The target is a bacterial nucleotidyltransferase domain-containing protein.

Target sequence: MVTKQQIKQLTMKIVRDFNPVRVILFGSYGYGEPDENSDVDLLVVLPSVENRIRKSSEIHRSVFSGFPLDVIVYSEQSLNERLKKEDFFLREIIQKGQLLYETPDA

Starting binder: MSAAERELRAIIEEVRGGFPERPPGEGEEALLRLAARMSEEQRARVRANLRENARDMRYSRSPRIYERILRSIADAAR

Structure prediction before any mutation:
């Protein structure tokens, strides 16, 4: 099983390399019962992004996780727009997910 | 099969895109079982959610994201 320390180390690598606004853990590791086959599921919120799917692939390739990993990417703006439209999937992540990192506000 | 179920199945298949043919997962089946019991308002919200999540469902590296999105939508529709 993936440990909390491994998830922390992965998160800090993403923070260093991509400067996200937030990183949120969801799925089994965030609010369920993970097993040996569970993916680590991360929502990575960036200040801006032109192509969410391409950026997700970029992050996935740049990190060496050594374990199954899903990365979903949104910009702050696109996340807010989807939440205004009552997106059930993203709402669940925001309501139940574990905040692993949030950029300091001034 | 009801008209509501048929419409929902068509949208789900469209969102799946070019995935290889395989049996429906539990999330997809849960949504289809709920289709006849959903109000028209609930069905409209489910359709909108499926379409808004289409890119993540279609282009996810993990089949588990596809299933997780469908389960979230089914749970919300209950």
């Amino acid at each position: 099983m993936v440990t909390k320390q491994q998830i922390k180390q992965l998160t800090m690598k993403i923070v260093r390399d991509f400067n996200p606004v937030r990183v949120i853990l969801f799925g089994s590791y965030g609010y369920g019962e993970p097993d040996e086959n569970s993916d680590v599921d991360l929502l990575v919120v960036l200040p801006s992004v032109e192509n969410r799917i391409r950026k997700s692939s970029e992050i996935h390739r740049s990190v060496f996780s050594g374990f199954p990993l899903d990365v979903i990417v949104y910009s702050e703006q696109s996340l807010n727009e989807r939440l205004k439209k009552e997106d059930f999937f993203l709402r669940e992540i925001i309501q139940k997910g574990q905040l692993l990192y949030e950029t300091p506000d001034a | 099969m009801s008209a509501a179920e048929r419409e929902l199945r068509a949208i789900i298949e469209e969102v799946r895109g070019g995935f290889p043919e395989r049996p429906p997962g539990e999330g997809e089946e849960a949504l289809l079982r709920l289709a006849a019991r959903m109000s028209e308002e609930q069905r409209a919200r489910v359709r909108a959610n499926l379409r808004e999540n289409a890119r993540d469902m279609r282009y996810s590296r993990s089949p588990r994201i596809y299933e997780r999105i469908l389960r979230s939508i089914a749970d919300a529709a209950r």

Nothing here is measured: all structures and mutation effects are computational predictions.

## Design 1

Mutating binder D to E at position 56 and I to T at position 65 is predicted to be neutral. In helix 3, E56 keeps the salt bridge to target R52 but trades a hydrogen bond with Y74 for packing on I72. In helix 4, T65 replaces packing against target F26, D70 and I72 with a hydrogen bond to D70. The starting binder remains the reference.

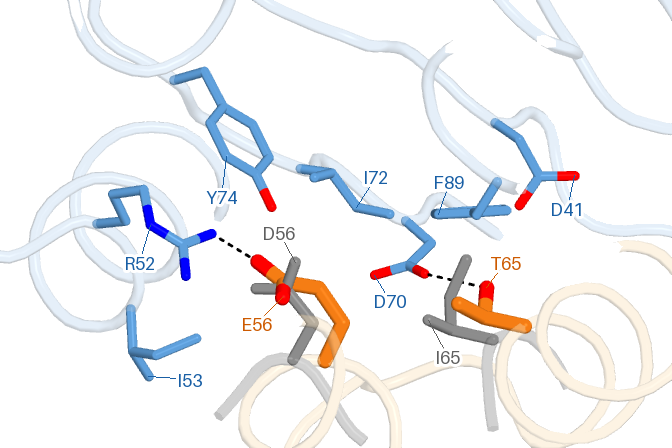
D to E at 56 and I to T at 65 near target R52, D70, I72 and Y74, with old side chains gray, new ones orange and target residues blue. Dashes in these pictures mark polar contacts in a single prediction; the text goes by what most predictions agree on, which may be fewer bonds.

## Design 2

With P to R at position 23 and P to A at position 24, predicted affinity increases. Neither loop position has a steady target contact before or after, so contacts do not explain the gain. This design becomes the reference.

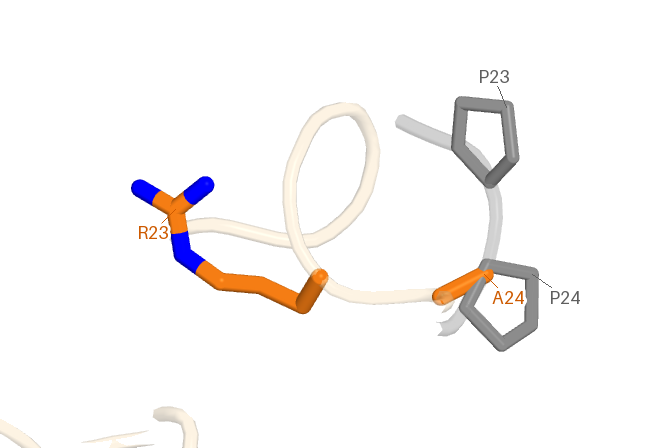
P to R at 23 and P to A at 24, with the old binder superimposed on the new pose.

## Design 3

N to H at position 49 with S to N at position 62 is predicted to be strongly deleterious. In the reference, binder N49 lies against target F88 and hydrogen-bonds to its backbone, while loop residue S62 hydrogen-bonds to target D39. Either larger replacement could upset this geometry, but the variant cannot be placed reliably. Both are dropped.

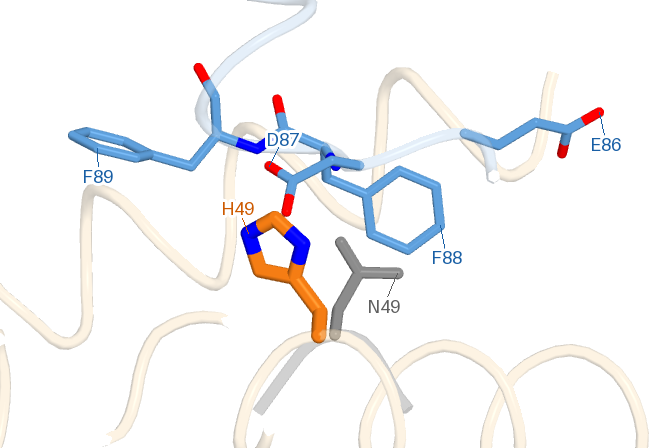
N to H at 49, overlaid on the earlier pose beside target E86, D87 and F88.

## Design 4

Predicted affinity falls with R to N at position 55 and I to L at position 65. Binder residue 55 still packs on target I53. L65 keeps target F26 and I72 but exchanges D70 for F89. These modest rearrangements do not clearly explain the loss, and the reference stays.

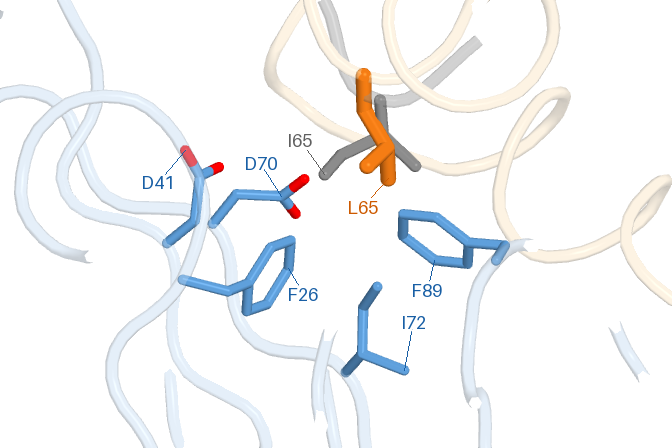
I to L at 65 among target F26, D70, I72 and F89.

## Design 5

Pairing R to N at position 55 with S to N at position 72 is expected to reduce affinity sharply. No dependable complex emerges. N55 was compatible with docking in design 4, so suspicion falls on binder position 72, where the small serine rests on target F89 and hydrogen-bonds to E92. Neither mutation is kept.

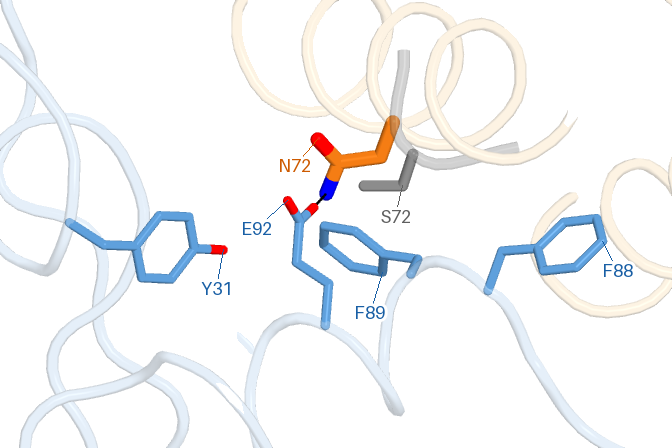
S to N at 72 near target F88, F89 and E92.

## Design 6

R to Q at position 45 is predicted to be neutral. This helix 3 residue still packs on target F88, and its salt bridge to E86 becomes a hydrogen bond. Removing the positive charge near target R91 may offset the weaker pairing. The reference keeps arginine.

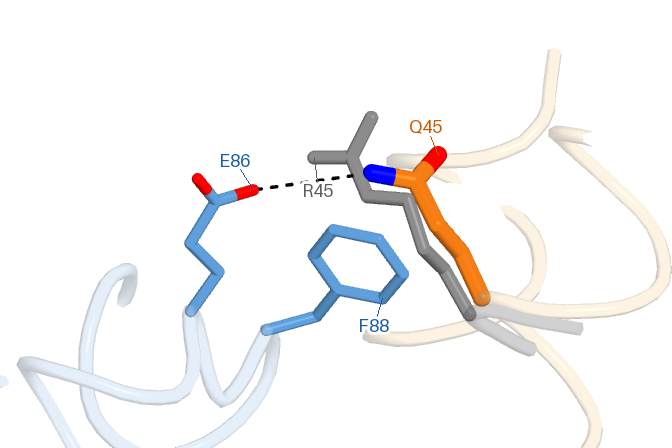
R to Q at 45 beside target E86 and F88.

## Design 7

After A to L at position 76, predicted affinity decreases steeply. Binder A76, late in helix 4, packs against target F88, and the leucine variant has no reliable pose. The ring probably leaves room only for a small side chain. Alanine stays.

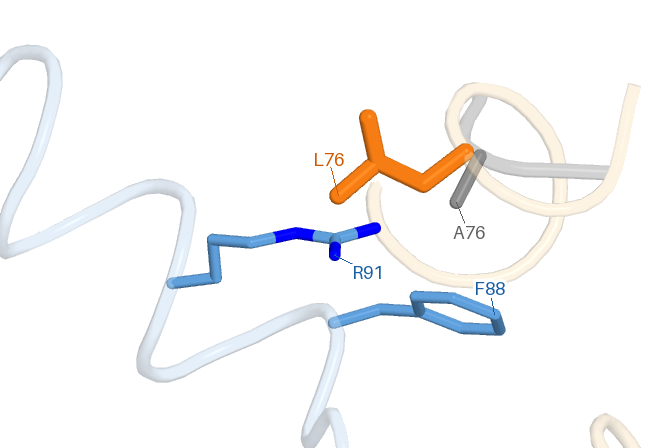
A to L at 76 near target F88 and R91.

## Design 8

A to E at position 36 with I to Y at position 73 is predicted to be strongly beneficial. Position 36, in helix 2, has no steady target contact in either form. Y73 preserves isoleucine's packing on target F88 and adds a hydrogen bond to D87, a dual role suited to a ring bearing a hydroxyl.

The pose shifts: binder R45 leaves target F88 to pack on E86, and binder N49 gives up the F88 backbone while gaining hydrogen bonds to R82 and the K85 backbone. Tyrosine is the likelier driver, though it is not tested alone. This is the new reference.

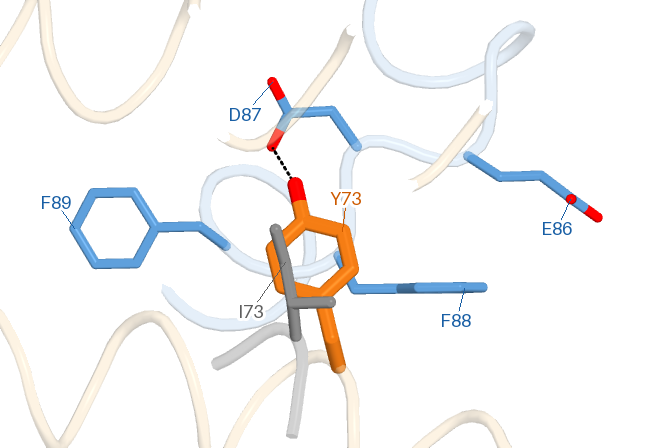
I to Y at 73 beside target D87, F88 and F89.

## Design 9

Predicted affinity falls sharply with S to G at position 60 and Y to E at position 73. The variant cannot be docked with confidence. Glycine removes the loop hydroxyl that hydrogen-bonds to target D39, while glutamate replaces the tyrosine with a charge that target D87 should repel. Both are discarded.

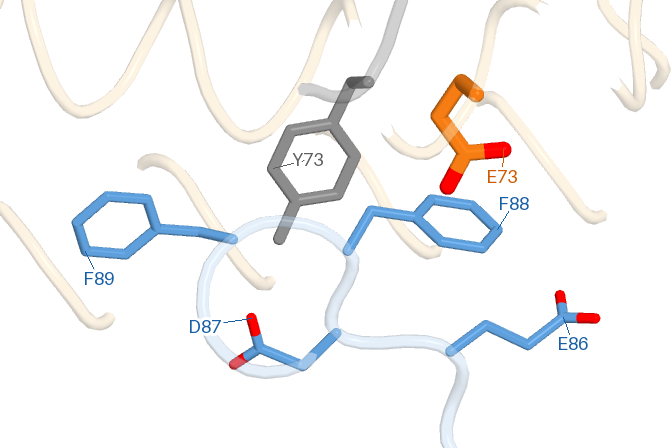
Y to E at 73, overlaid on the earlier pose near target D87 and F88.

## Design 10

M to F at position 57 plus Y to E at position 73 is expected to reduce affinity greatly. Flexible binder M57 packs on target F26, D70 and F89, whereas the rigid F57 contacts I72 and F89. E73 still touches target F88 and hydrogen-bonds to its backbone, but now faces D87 with a like charge. Either mutation could contribute, and the reference is unchanged.

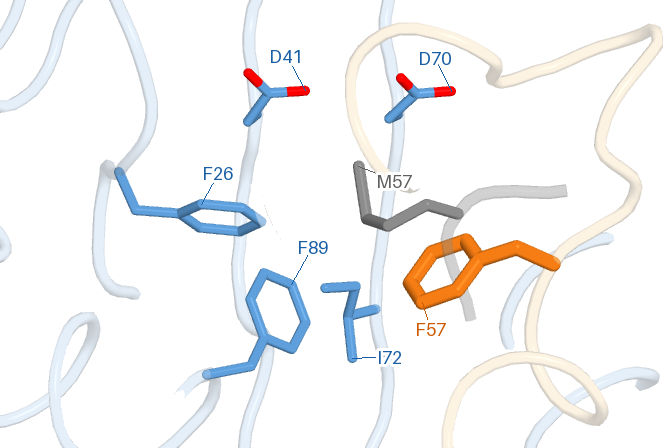
M to F at 57 among target F26, D70, I72 and F89.

## Design 11

The combination of D to R at position 56 and S to G at position 60 is predicted to be strongly deleterious. No trustworthy pose results. Arginine reverses the charge that pairs with target R52, and glycine again removes the hydroxyl that reaches target D39. Neither is adopted.

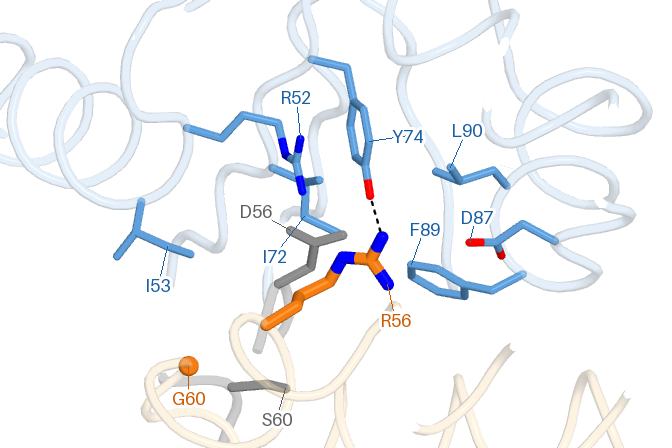
D to R at 56 and S to G at 60, with target R52, I72 and Y74.

## Design 12

With R to D at position 45 and E to Y at position 52, predicted affinity decreases markedly. The placement becomes uncertain. In the reference, binder R45 forms a salt bridge with target E86, and binder E52 with target R52. The mutations reverse one charge and erase the other, plausibly undoing this complementarity. The reference stands.

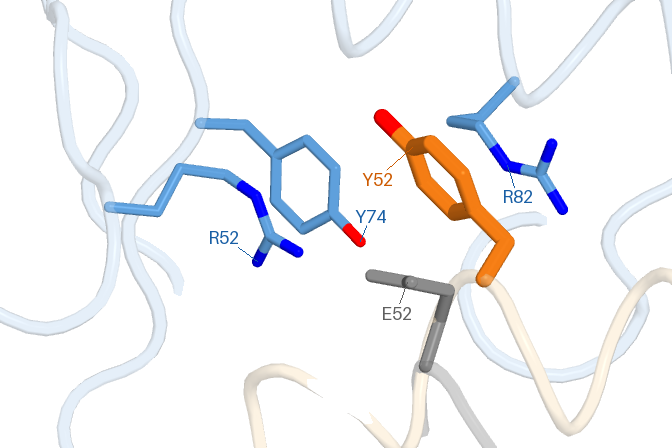
E to Y at 52 near target R52, Y74 and R82.

## Design 13

N to H at position 49 and E to V at position 52 are together expected to reduce affinity severely. The model finds no convincing pose. Histidine may not reproduce the asparagine's hydrogen bonds to target R82 and the K85 and E86 backbone, and valine cannot pair with target R52. Both are set aside.

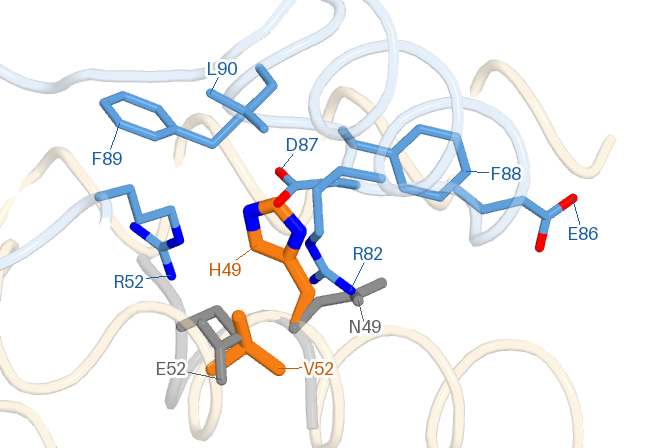
N to H at 49 and E to V at 52, overlaid on the earlier pose near target R52, R82 and E86.

## Design 14

Predicted affinity falls steeply for A to L at position 48 with Y to S at position 73. Binder A48 only grazes target R82, and L48 makes no lasting contact. S73 loses the hydrogen bond to target D87 and scarcely reaches F88, suggesting that a hydroxyl needs tyrosine's length here. The pose shifts, returning binder R45 and N49 to target F88. The reference is retained.

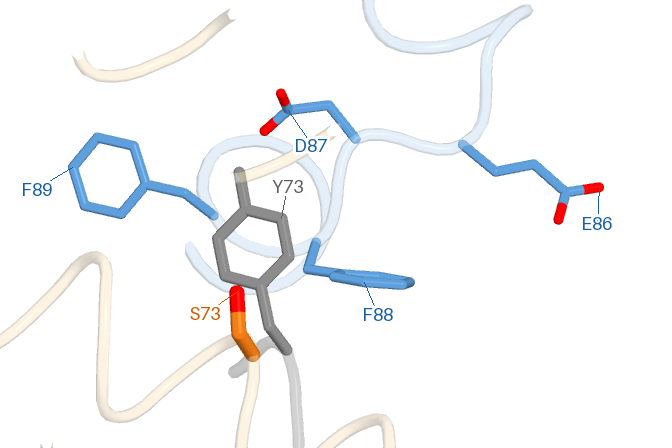
Y to S at 73 near target D87 and F88.

## Design 15

On mutating I to V at position 11, predicted affinity rises. This helix 1 position makes no steady target contact with either residue. Elsewhere, binder R45 gains packing on target K85, and binder R64 loses a salt bridge to target D35. The effect appears indirect, with no clear cause in the contacts. This design becomes the reference.

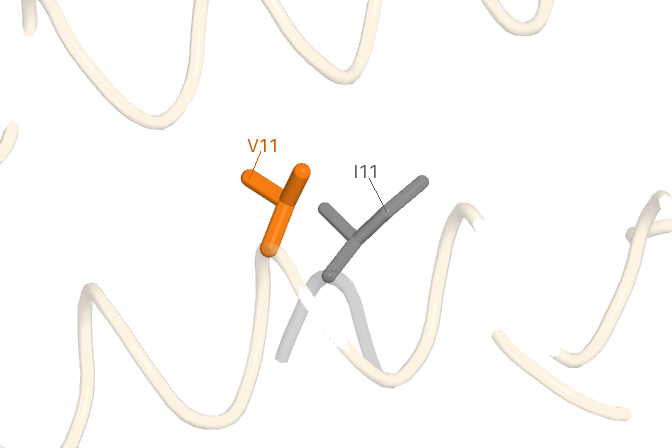
I to V at 11, with no target residue close enough to draw.

## Design 16

D to P at position 56 is predicted to be strongly deleterious. The complex is no longer modelled with confidence. Proline cannot supply the salt bridge to target R52 or the hydrogen bond to Y74, and it may also distort helix 3. Aspartate stays.

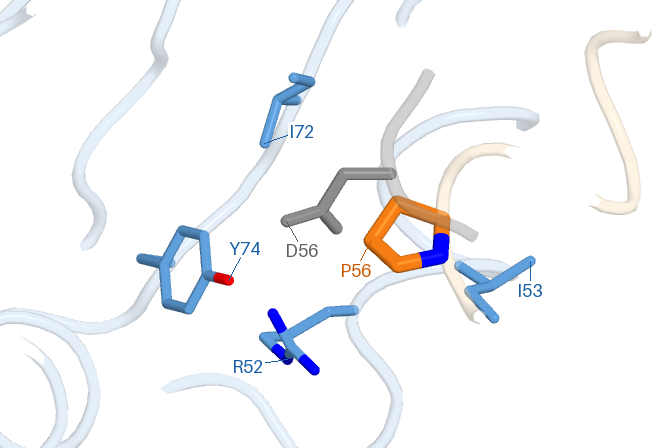
D to P at 56 beside target R52, I72 and Y74.

## Design 17

For N to T at position 49 with D to E at position 56, predicted affinity decreases sharply. No reliable pose is found. Binder E56 was tolerated in design 1, albeit in another background, so T49 is the likelier problem: a short, branched side chain may miss target R82 and the nearby backbone. Neither is carried forward.

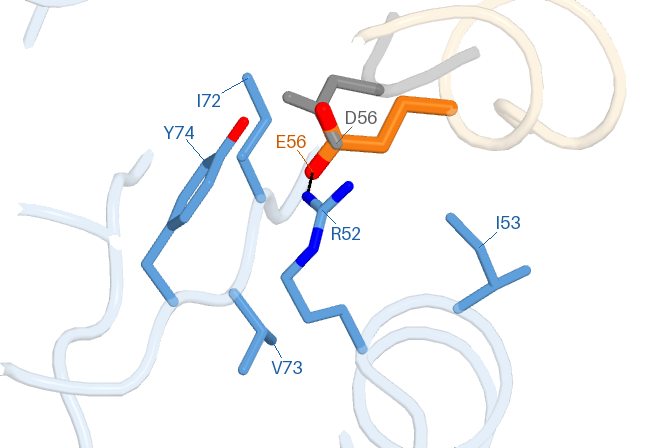
D to E at 56 near target R52, I72 and Y74.

## Design 18

R to K at position 68 together with I to Y at position 69 is expected to reduce affinity greatly. In helix 4, the salt bridge from residue 68 switches from target E92 to D41, while Y69 packs on target F89 as isoleucine did. The pose shifts, and binder N49 loses its bonds to target R82 and the K85 backbone. The bulkier ring may force this movement, though lysine could contribute. The reference holds.

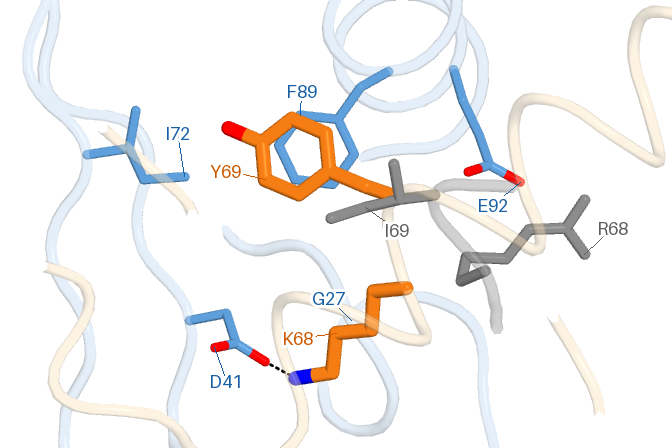
R to K at 68 and I to Y at 69 near target D41, F89 and E92.

## Design 19

Mutating R to E at position 45 and R to I at position 58 is predicted to be strongly deleterious. The variant cannot be positioned reliably. Binder E45 would face target E86 with a like charge. In the loop, isoleucine cannot make the arginine's side-chain hydrogen bonds in the region of target I53, S56 and S57. Both are dropped.

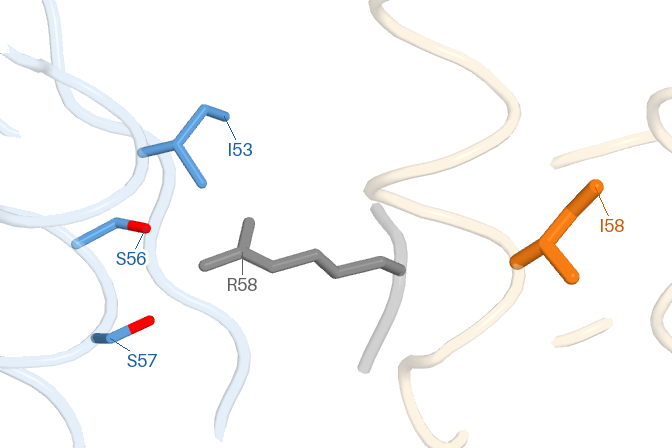
R to I at 58, overlaid on the earlier pose beside target I53, S56 and S57.

## What the predictions favor

Design 15 is the best overall, with a confidently modelled interface and much higher predicted affinity than the start. It carries I to V at 11, P to R at 23, P to A at 24, A to E at 36 and I to Y at 73.

Final binder: MSAAERELRAVIEEVRGGFPERRAGEGEEALLRLAERMSEEQRARVRANLRENARDMRYSRSPRIYERILRSYADAAR

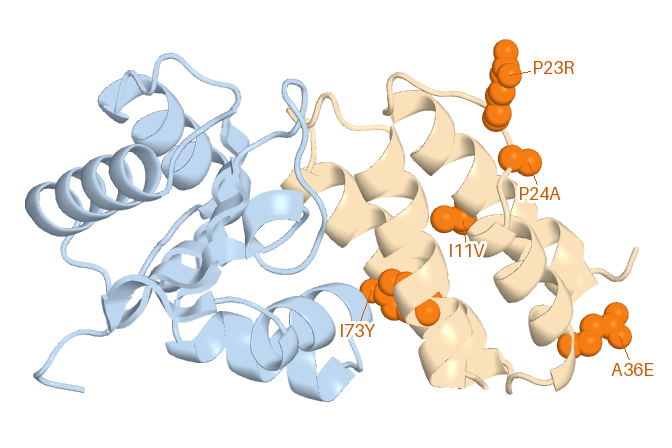
The final complex, with target pale blue, binder pale orange and mutated side chains as orange spheres.

Binder helices 3 and 4 and their connecting loop carry the interface. Around target F88 and F89, the predictions favor closely fitted side chains: binder M57, I69, a small S72 and A76, and Y73, which also reaches target D87. On the polar surfaces, they favor acids at binder 52 and 56 facing target R52, N49 bonding to target R82 and the adjacent loop backbone, and R45 facing target E86, where glutamine was tolerated in an earlier pose. Binder R58, S60 and R68 add polar contacts to target S56 and S57, D39, and E92, respectively.

The clearest things to avoid are leucine at binder 76 and proline at 56. Evidence from paired mutations also argues against acids at 45 or 73, arginine at 56, glycine at 60, extra bulk at 57, 69 or 72, and replacing N49 or E52. Positions away from the interface can raise predicted affinity too, for reasons the contacts do not reveal.